# Substitutions in a minibinder against serine-threonine kinase receptor-associated protein

The target was serine-threonine kinase receptor-associated protein from Stramenopiles, possibly a single domain of it.

Target sequence: MDMEASRDGQVLTVAAGKQVYFYDVNKDFALLHAFPMPISFAEEGGASLHPTENKFVAGGSDTWVRVFDFKTGELLETRKGHHGPVRCLRYSPSGDSFATGSEDGTIRIWQNDSKSAAATSVADTTVSSS

Starting binder sequence: GPPPPLPGQKQISVEDLMKEFERRGLLNPKDPHMVDEYREKARAMIRFFRQHGVSDERMVPYVLEIMRRLANQ

This is the structural model for those sequences.
Amino acid sequence: MDMEASRDGQVLTVAAGKQVYFYDVNKDFALLHAFPMPISFAEEGGASLHPTENKFVAGGSDTWVRVFDFKTGELLETRKGHHGPVRCLRYSPSGDSFATGSEDGTIRIWQNDSKSAAATSVADTTVSSS
Amino acid sequence: GPPPPLPGQKQISVEDLMKEFERRGLLNPKDPHMVDEYREKARAMIRFFRQHGVSDERMVPYVLEIMRRLANQ
């Protein structure tokens, strides 16, 4: 089970089982959304809410990192590159990037967006640890 | 990350959390509106974390981090 408070503290994100949940902290933890995921969070993985945009990233039992719409739960994007299950992930405080750690022993940094004239590519920085 | 758990505590009361909020400068005890709001939030958080199988000592860092972020907004 993975838990994350949003940057402003108003939303608690919980990744558990095969679901991602969002709770409204200021309304007695009323459930905002519950979205089924194509992965399991039972052993590792998590989800992270973008600080300002209506989206979140999730990763777990497979090697892929997925971006979903926060309001609808629709899959927006799939990011590939890890060679093992995703263990953890978090957006940067600005939301310009997010970091993922994998059982393959690497940490990857992904750029949040490539909006300009489509010239911007996803940047990936791999750091191996012993 | 969440701050360390309160030492020696196995069960956490709402009042234990309220005292910790004061000690960390998150709560003005002379503001009755804030005191009431924080008490209700503390009660809700204890209920929520227990319902999700989080032990009292493990919940405290999460509780403090949530309140810290709310105080900055």

All structures and effects described here were computed, and none was measured.

## L26I and Q51F

Binder residues L26, in a loop, and Q51, in helix 2, made no lasting contact with the target. With isoleucine and phenylalanine in their places, predicted affinity was lower, and the starting design remained the parent. Neither new side chain engaged the target, so the contacts left the decline unexplained.

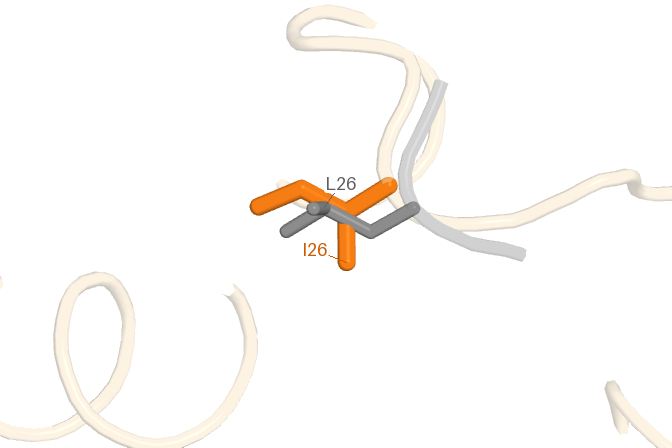
L26I, with no target residue near enough to draw; close-ups show the old side chain in gray, the new in orange and target residues in blue. Throughout, dashed lines are the polar contacts of just the one model drawn; only those that persist from model to model count as bonds in the text.

## Q51F and I66V

Q51F was next paired with shortening I66, a helix 3 residue that grazed target A5, G9, L12 and V25. The pair was predicted to weaken binding greatly. No reliable bound arrangement emerged, and the two effects could not be separated here.

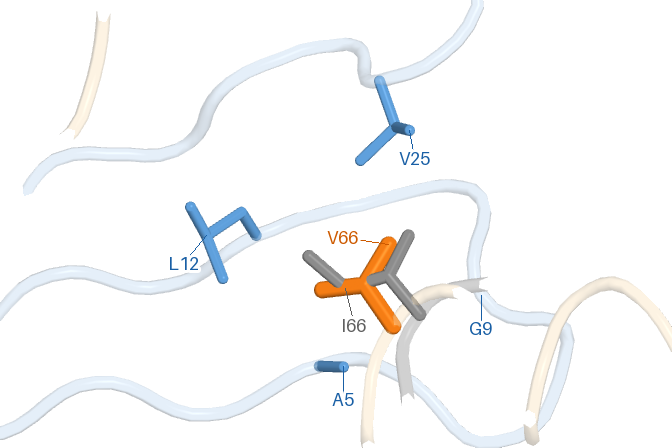
I66V beside target A5, G9, L12 and V25.

## E22V, I46D and L70R

Of these binder positions, E22 in helix 1 and I46 in helix 2 had no stable target partner, while L70 in helix 3 rested on target G9 and Q10. The variant was computed to be highly unfavorable and could not be placed with confidence. Aspartate at 46 may have destabilized the binder, since it puts a charged, poor helix former at a hydrophobic position.

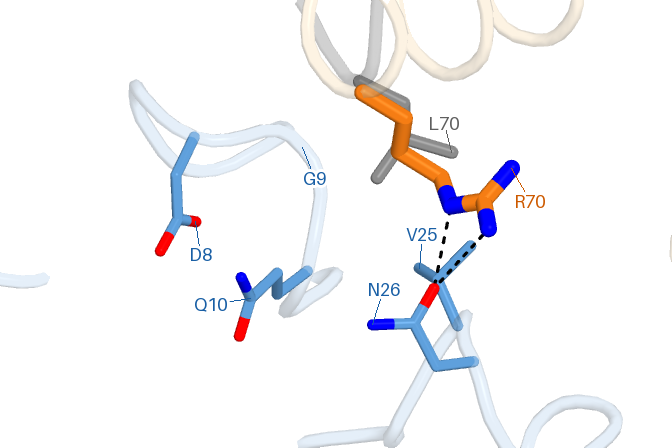
L70R with target D8, G9, Q10, V25 and N26.

## F48Y and R69D

F48 in helix 2 lay against target L12, Y23 and F29. R69 in helix 3 hydrogen-bonded to the backbone of target A5 and S6 and leaned on R7. Predicted affinity fell sharply, and the binding mode became uncertain. Tyrosine may have pushed a hydroxyl into a hydrophobic patch, and aspartate cannot replace arginine as a hydrogen-bond donor; either could have contributed.

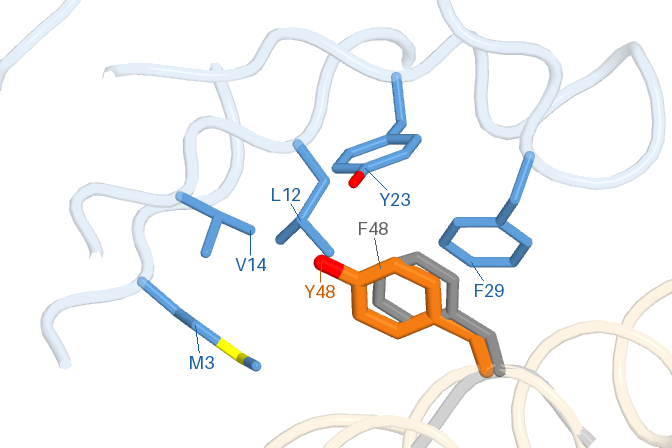
F48Y overlaid on the parent's pose, with target M3, L12, V14, Y23 and F29.

## R58K

R58, in helix 3, had no persistent contact with the target. Exchanging it for lysine was predicted to diminish binding. Lysine kept the positive charge and likewise found no partner, so the interface offered no explanation.

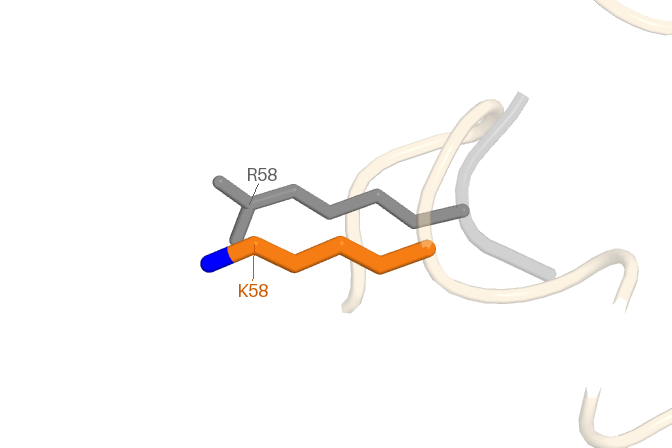
R58K, with no target residue within drawing range.

## F49V, R69N and L70F

All three original residues touched the target: F49 in helix 2 met M3, R69 engaged A5 through R7, and L70 met G9 and Q10. Together the substitutions were predicted to weaken binding severely, and no dependable complex was obtained. Shorter side chains at 49 and 69 may have fallen short of their partners, or the ring at 70 may have fitted poorly.

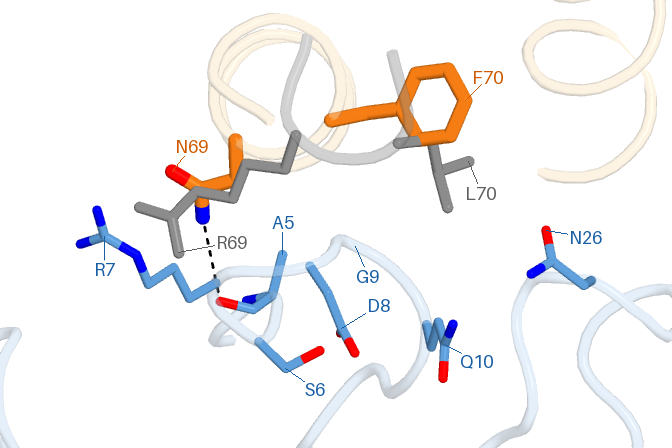
R69N and L70F with target A5, S6, R7, D8, G9, Q10 and N26.

## E40R

This substitution reversed the charge of a helix 2 residue that had no steady hold on the target. Predicted affinity was essentially unchanged, and the parent was kept. Arginine formed no lasting contact either, suggesting that charge here mattered little.

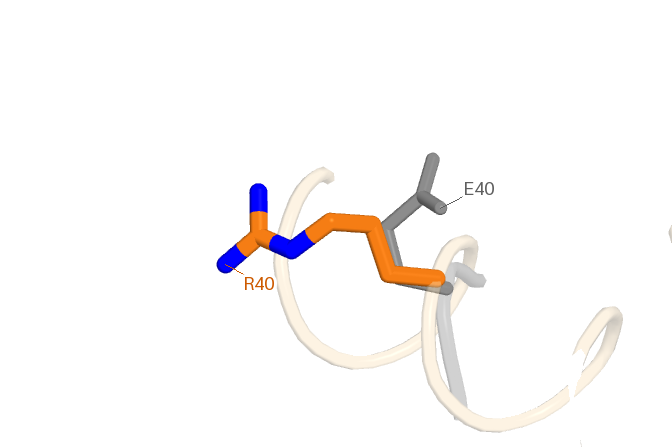
E40R, with no target residue close enough to show.

## I66V

The light contact of I66 with target A5, G9, L12 and V25 was now probed alone. Valine was computed to be unfavorable and left the pose uncertain. Losing a methyl group may have loosened packing in this parent. The larger predicted loss when Q51F accompanied it suggested that phenylalanine at 51 carried its own cost.

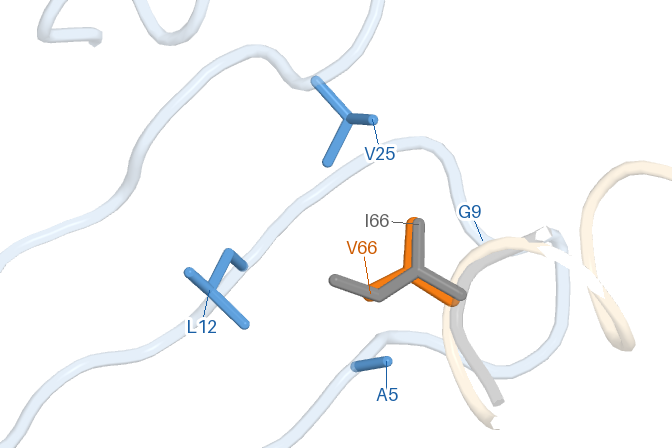
I66V among target A5, G9, L12 and V25.

## R47K and F48L

In helix 2, R47 formed a salt bridge with target D28, and its neighbor F48 covered target L12, Y23 and F29. The double substitution was predicted to strengthen binding, and this variant became the parent.

K47 lost the salt bridge, and L48 kept only Y23 and F29. Binder L70 also left target Q10. However, binder H52 now packed against target V14 and Y21, and binder V54 reached target M1. The smaller leucine may have let the helix settle against the target's strands, although neither substitution was tested alone.

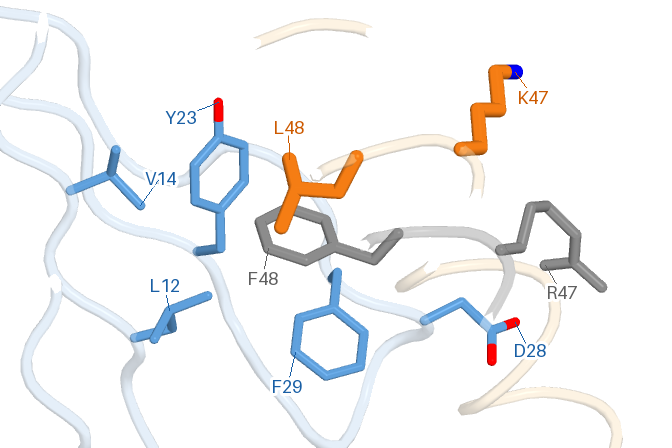
F48L and R47K with target L12, V14, Y23, D28 and F29.

## L48F, Q51F and I66V

In the new parent, L48 contacted target Y23 and F29, I66 contacted target L12 and F29, and Q51 had no regular partner. Restoring phenylalanine at 48 along with Q51F and I66V gave a much lower predicted affinity and no trustworthy pose. This variant differed from the earlier Q51F/I66V design only by K47, which evidently did not rescue that combination.

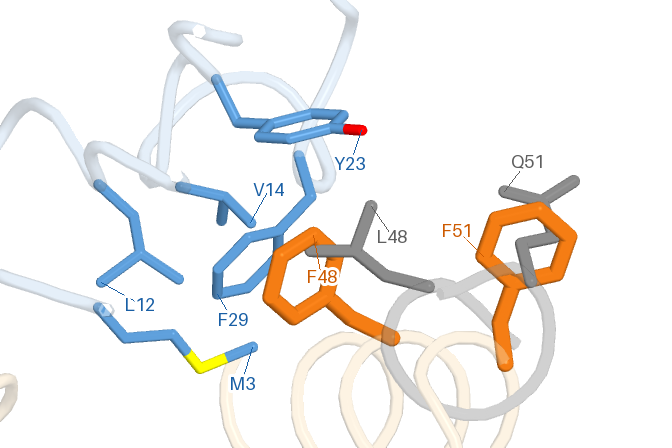
L48F and Q51F with target M3, L12, V14, Y23 and F29.

## E57P

E57, in helix 3, made no sustained contact with the target. Proline there was predicted to diminish binding drastically, and the binder's placement became unclear. Because proline lacks a backbone NH and restricts backbone geometry, it may have distorted the helix that presents the contacting residues.

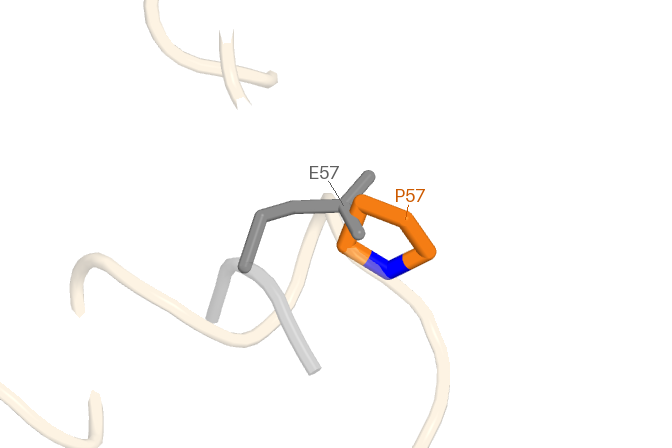
E57P, with no target residue near enough to appear.

## I12P, L48F and Q51F

Loop residue I12 and helical Q51 lacked stable target contacts, whereas L48 sat against target Y23 and F29. This combination was computed to be strongly unfavorable, with no well-defined complex. It shared two phenylalanines with other poorly predicted variants, but an effect of the proline on the binder's fold could not be excluded.

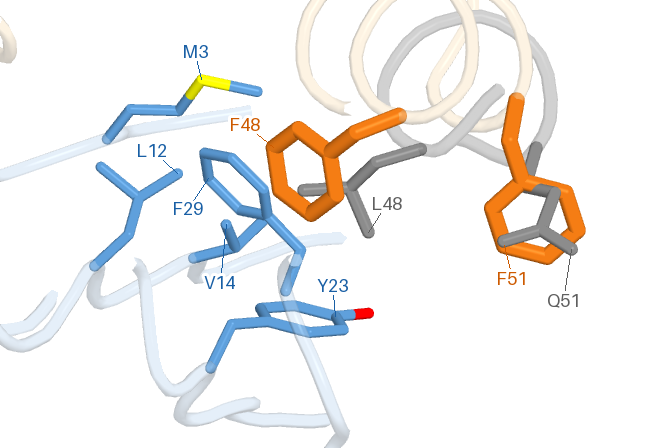
L48F and Q51F alongside target M3, L12, V14, Y23 and F29.

## E37P, K41Y and Q73N

In helix 2, E37 brushed target N26, while K41 hydrogen-bonded to target N26 and the V25 backbone and lay against F29. Terminal Q73 bonded to the backbone of target R7 and touched D8. Predicted affinity dropped steeply with the three substitutions.

N73 preserved its contacts, but P37 had none. Y41 touched V25 and kept the N26 bond while losing F29 and the backbone bond, and binder F49 lost target L12. Tyrosine may have been too rigid to reproduce lysine's contacts, or proline may have disturbed the helix.

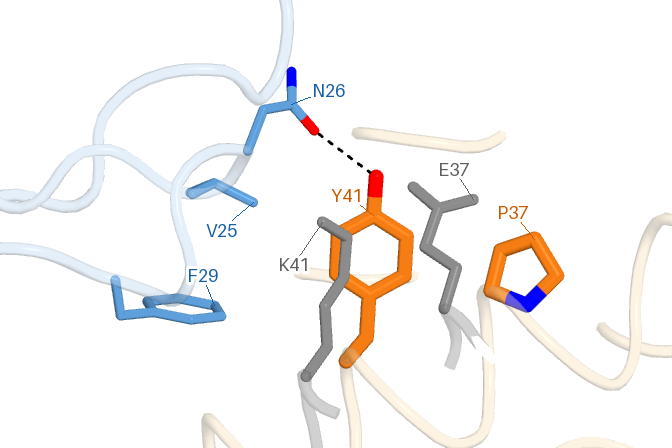
K41Y and E37P with target V25, N26 and F29.

## I66V in the R47K/F48L background

Here I66 packed against target L12 and F29. Shortening it to valine was predicted to boost binding, and the substitution was carried forward.

V66 instead contacted target V25, while binder L48 gained target L12. The same substitution had lowered predicted affinity in the starting design, so its effect depended on R47K, F48L or both. Positions 48 and 66 both bordered L12, and leucine with valine may have shared that space particularly well.

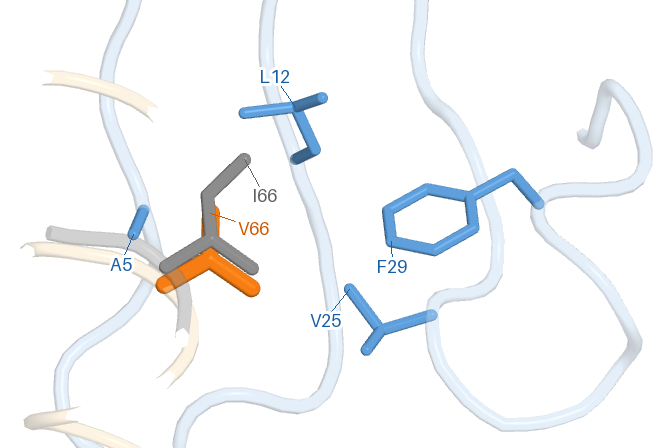
I66V with target A5, L12, V25 and F29.

## M45V and Y62I

M45 in helix 2 rested on target F29, and Y62 in helix 3 on target M3. Making both β-branched was predicted to weaken binding substantially.

Both contacts survived, and binder A44, V54 and V66 gained target D28, M3 and A5, respectively. However, binder K41 lost its bond to target N26, L48 lost L12, and L70 lost V25. These mixed changes did not clearly explain the result, though valine, shorter and less helix-favoring than methionine, may have suited position 45 poorly.

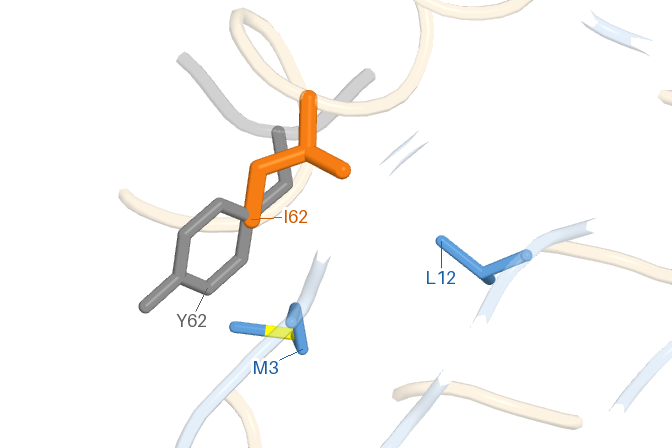
Y62I with target M3 and L12.

## K41E, L48I and E65N

K41 touched target V25 and F29 and bonded to N26, L48 covered target L12, Y23 and F29, and E65 in helix 3 skimmed target A5. The variant had a far lower predicted affinity and no credible pose. Glutamate cannot donate lysine's hydrogen bond and may have been repelled by target D28, while isoleucine's branching may have disrupted packing. The individual contributions remained unresolved.

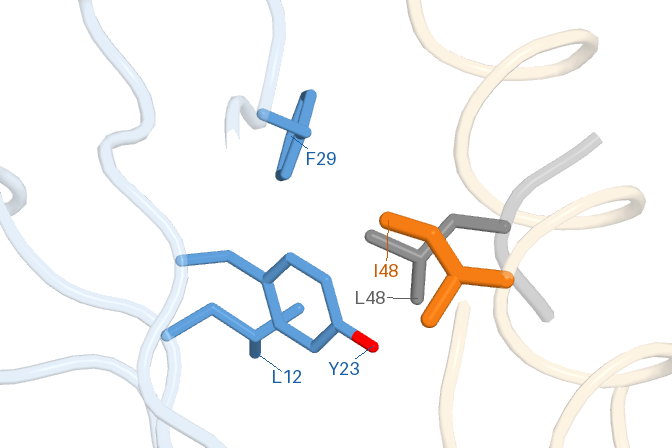
L48I with target L12, Y23 and F29.

## E40D, A44L and Y62F

In this parent, E40 lay near the like-charged target D28, A44 in helix 2 touched target F29, and Y62 touched target M3. The substitutions left predicted affinity about level and were not retained.

D40 no longer approached D28, L44 contacted D28 and F29, and F62 spread over target M3, E4, A5 and L12. Binder V54 gained target M3, V66 gained L12, and R69 bonded to the A5 backbone, but L48 lost L12. A broader interface thus brought no predicted benefit.

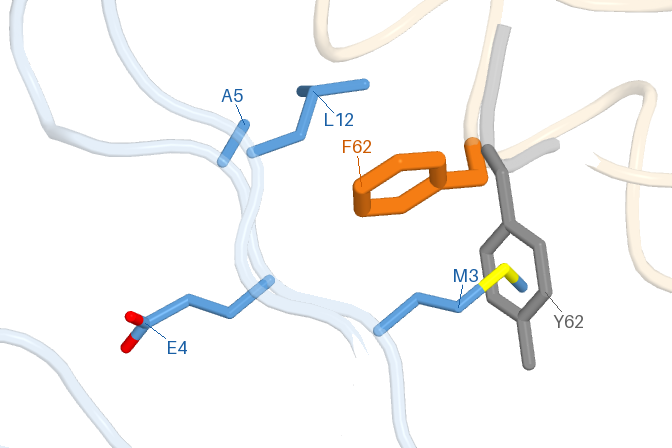
Y62F with target M3, E4, A5 and L12.

## D36E, Y62V and L70R

D36 in helix 2 had no consistent target contact, Y62 lay on target M3, and L70 on target G9 and V25. This set was computed to be favorable and was adopted.

E36 remained uninvolved, and V62 kept M3. R70 retained G9 and V25 and added a hydrogen bond to target N26, which binder K41 relinquished. Binder V54 gained target M3 and V66 gained A5, while L48 lost L12. Arginine plausibly suited this site by combining an aliphatic stem with a polar tip, although its effect was not isolated. Its earlier poor showing may have reflected the accompanying substitutions or the different parent.

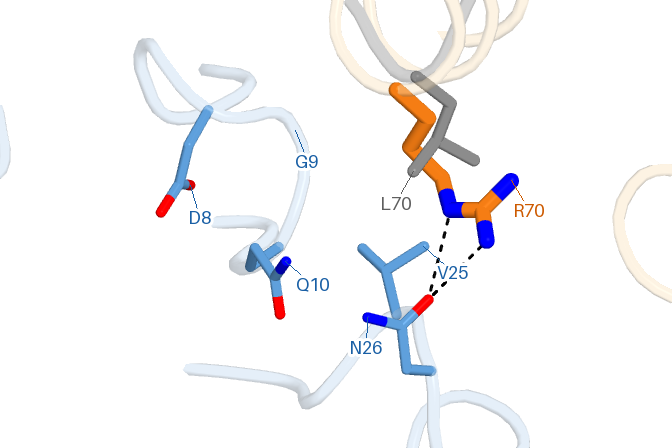
L70R beside target D8, G9, Q10, V25 and N26.

## The resulting design and the target's preferences

The best design carried D36E, R47K, F48L, Y62V, I66V and L70R. Its modelled interface was confident, and its predicted affinity was far higher than at the start.

Final binder sequence: GPPPPLPGQKQISVEDLMKEFERRGLLNPKDPHMVEEYREKARAMIKLFRQHGVSDERMVPVVLEVMRRRANQ

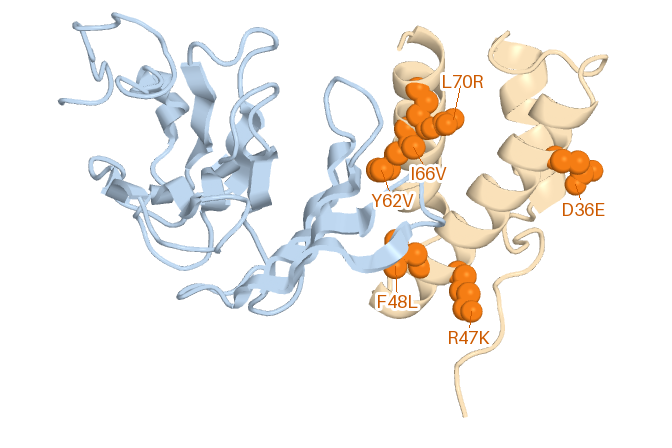
The final complex, with the target in pale blue, the binder in pale orange and side chains differing from the start as orange spheres.

The predictions favored hydrophobic coverage of the target's strands. Binder A44, M45 and L48 gathered around target F29, with L48 also on Y23. Binder F49 covered target M3 and L12, V54 and V62 joined it at M3, and V66 met A5 and V25. Binder H52 packed against target V14 and Y21 and hydrogen-bonded to Y23. Modest aliphatic side chains were preferred at 48 and 66, with valine at 66 favored only after R47K and F48L. Position 62 did not require a ring.

Around this patch, the predictions favored long polar side chains. Binder K41 bonded to the target V25 backbone, R70 to N26 and Q73 to Q10. Arginine was retained at 58, against target M3, and at 69, against target R7 despite their like charges. The salt bridge to target D28 was dispensable.

The predictions argued against proline at 57, lysine at 58 and phenylalanine at 51, even though these positions lacked steady contacts when tested. Replacing K41, M45, F49 or R69, or placing tyrosine or isoleucine at 48, also accompanied large predicted losses, but only in combination with other substitutions.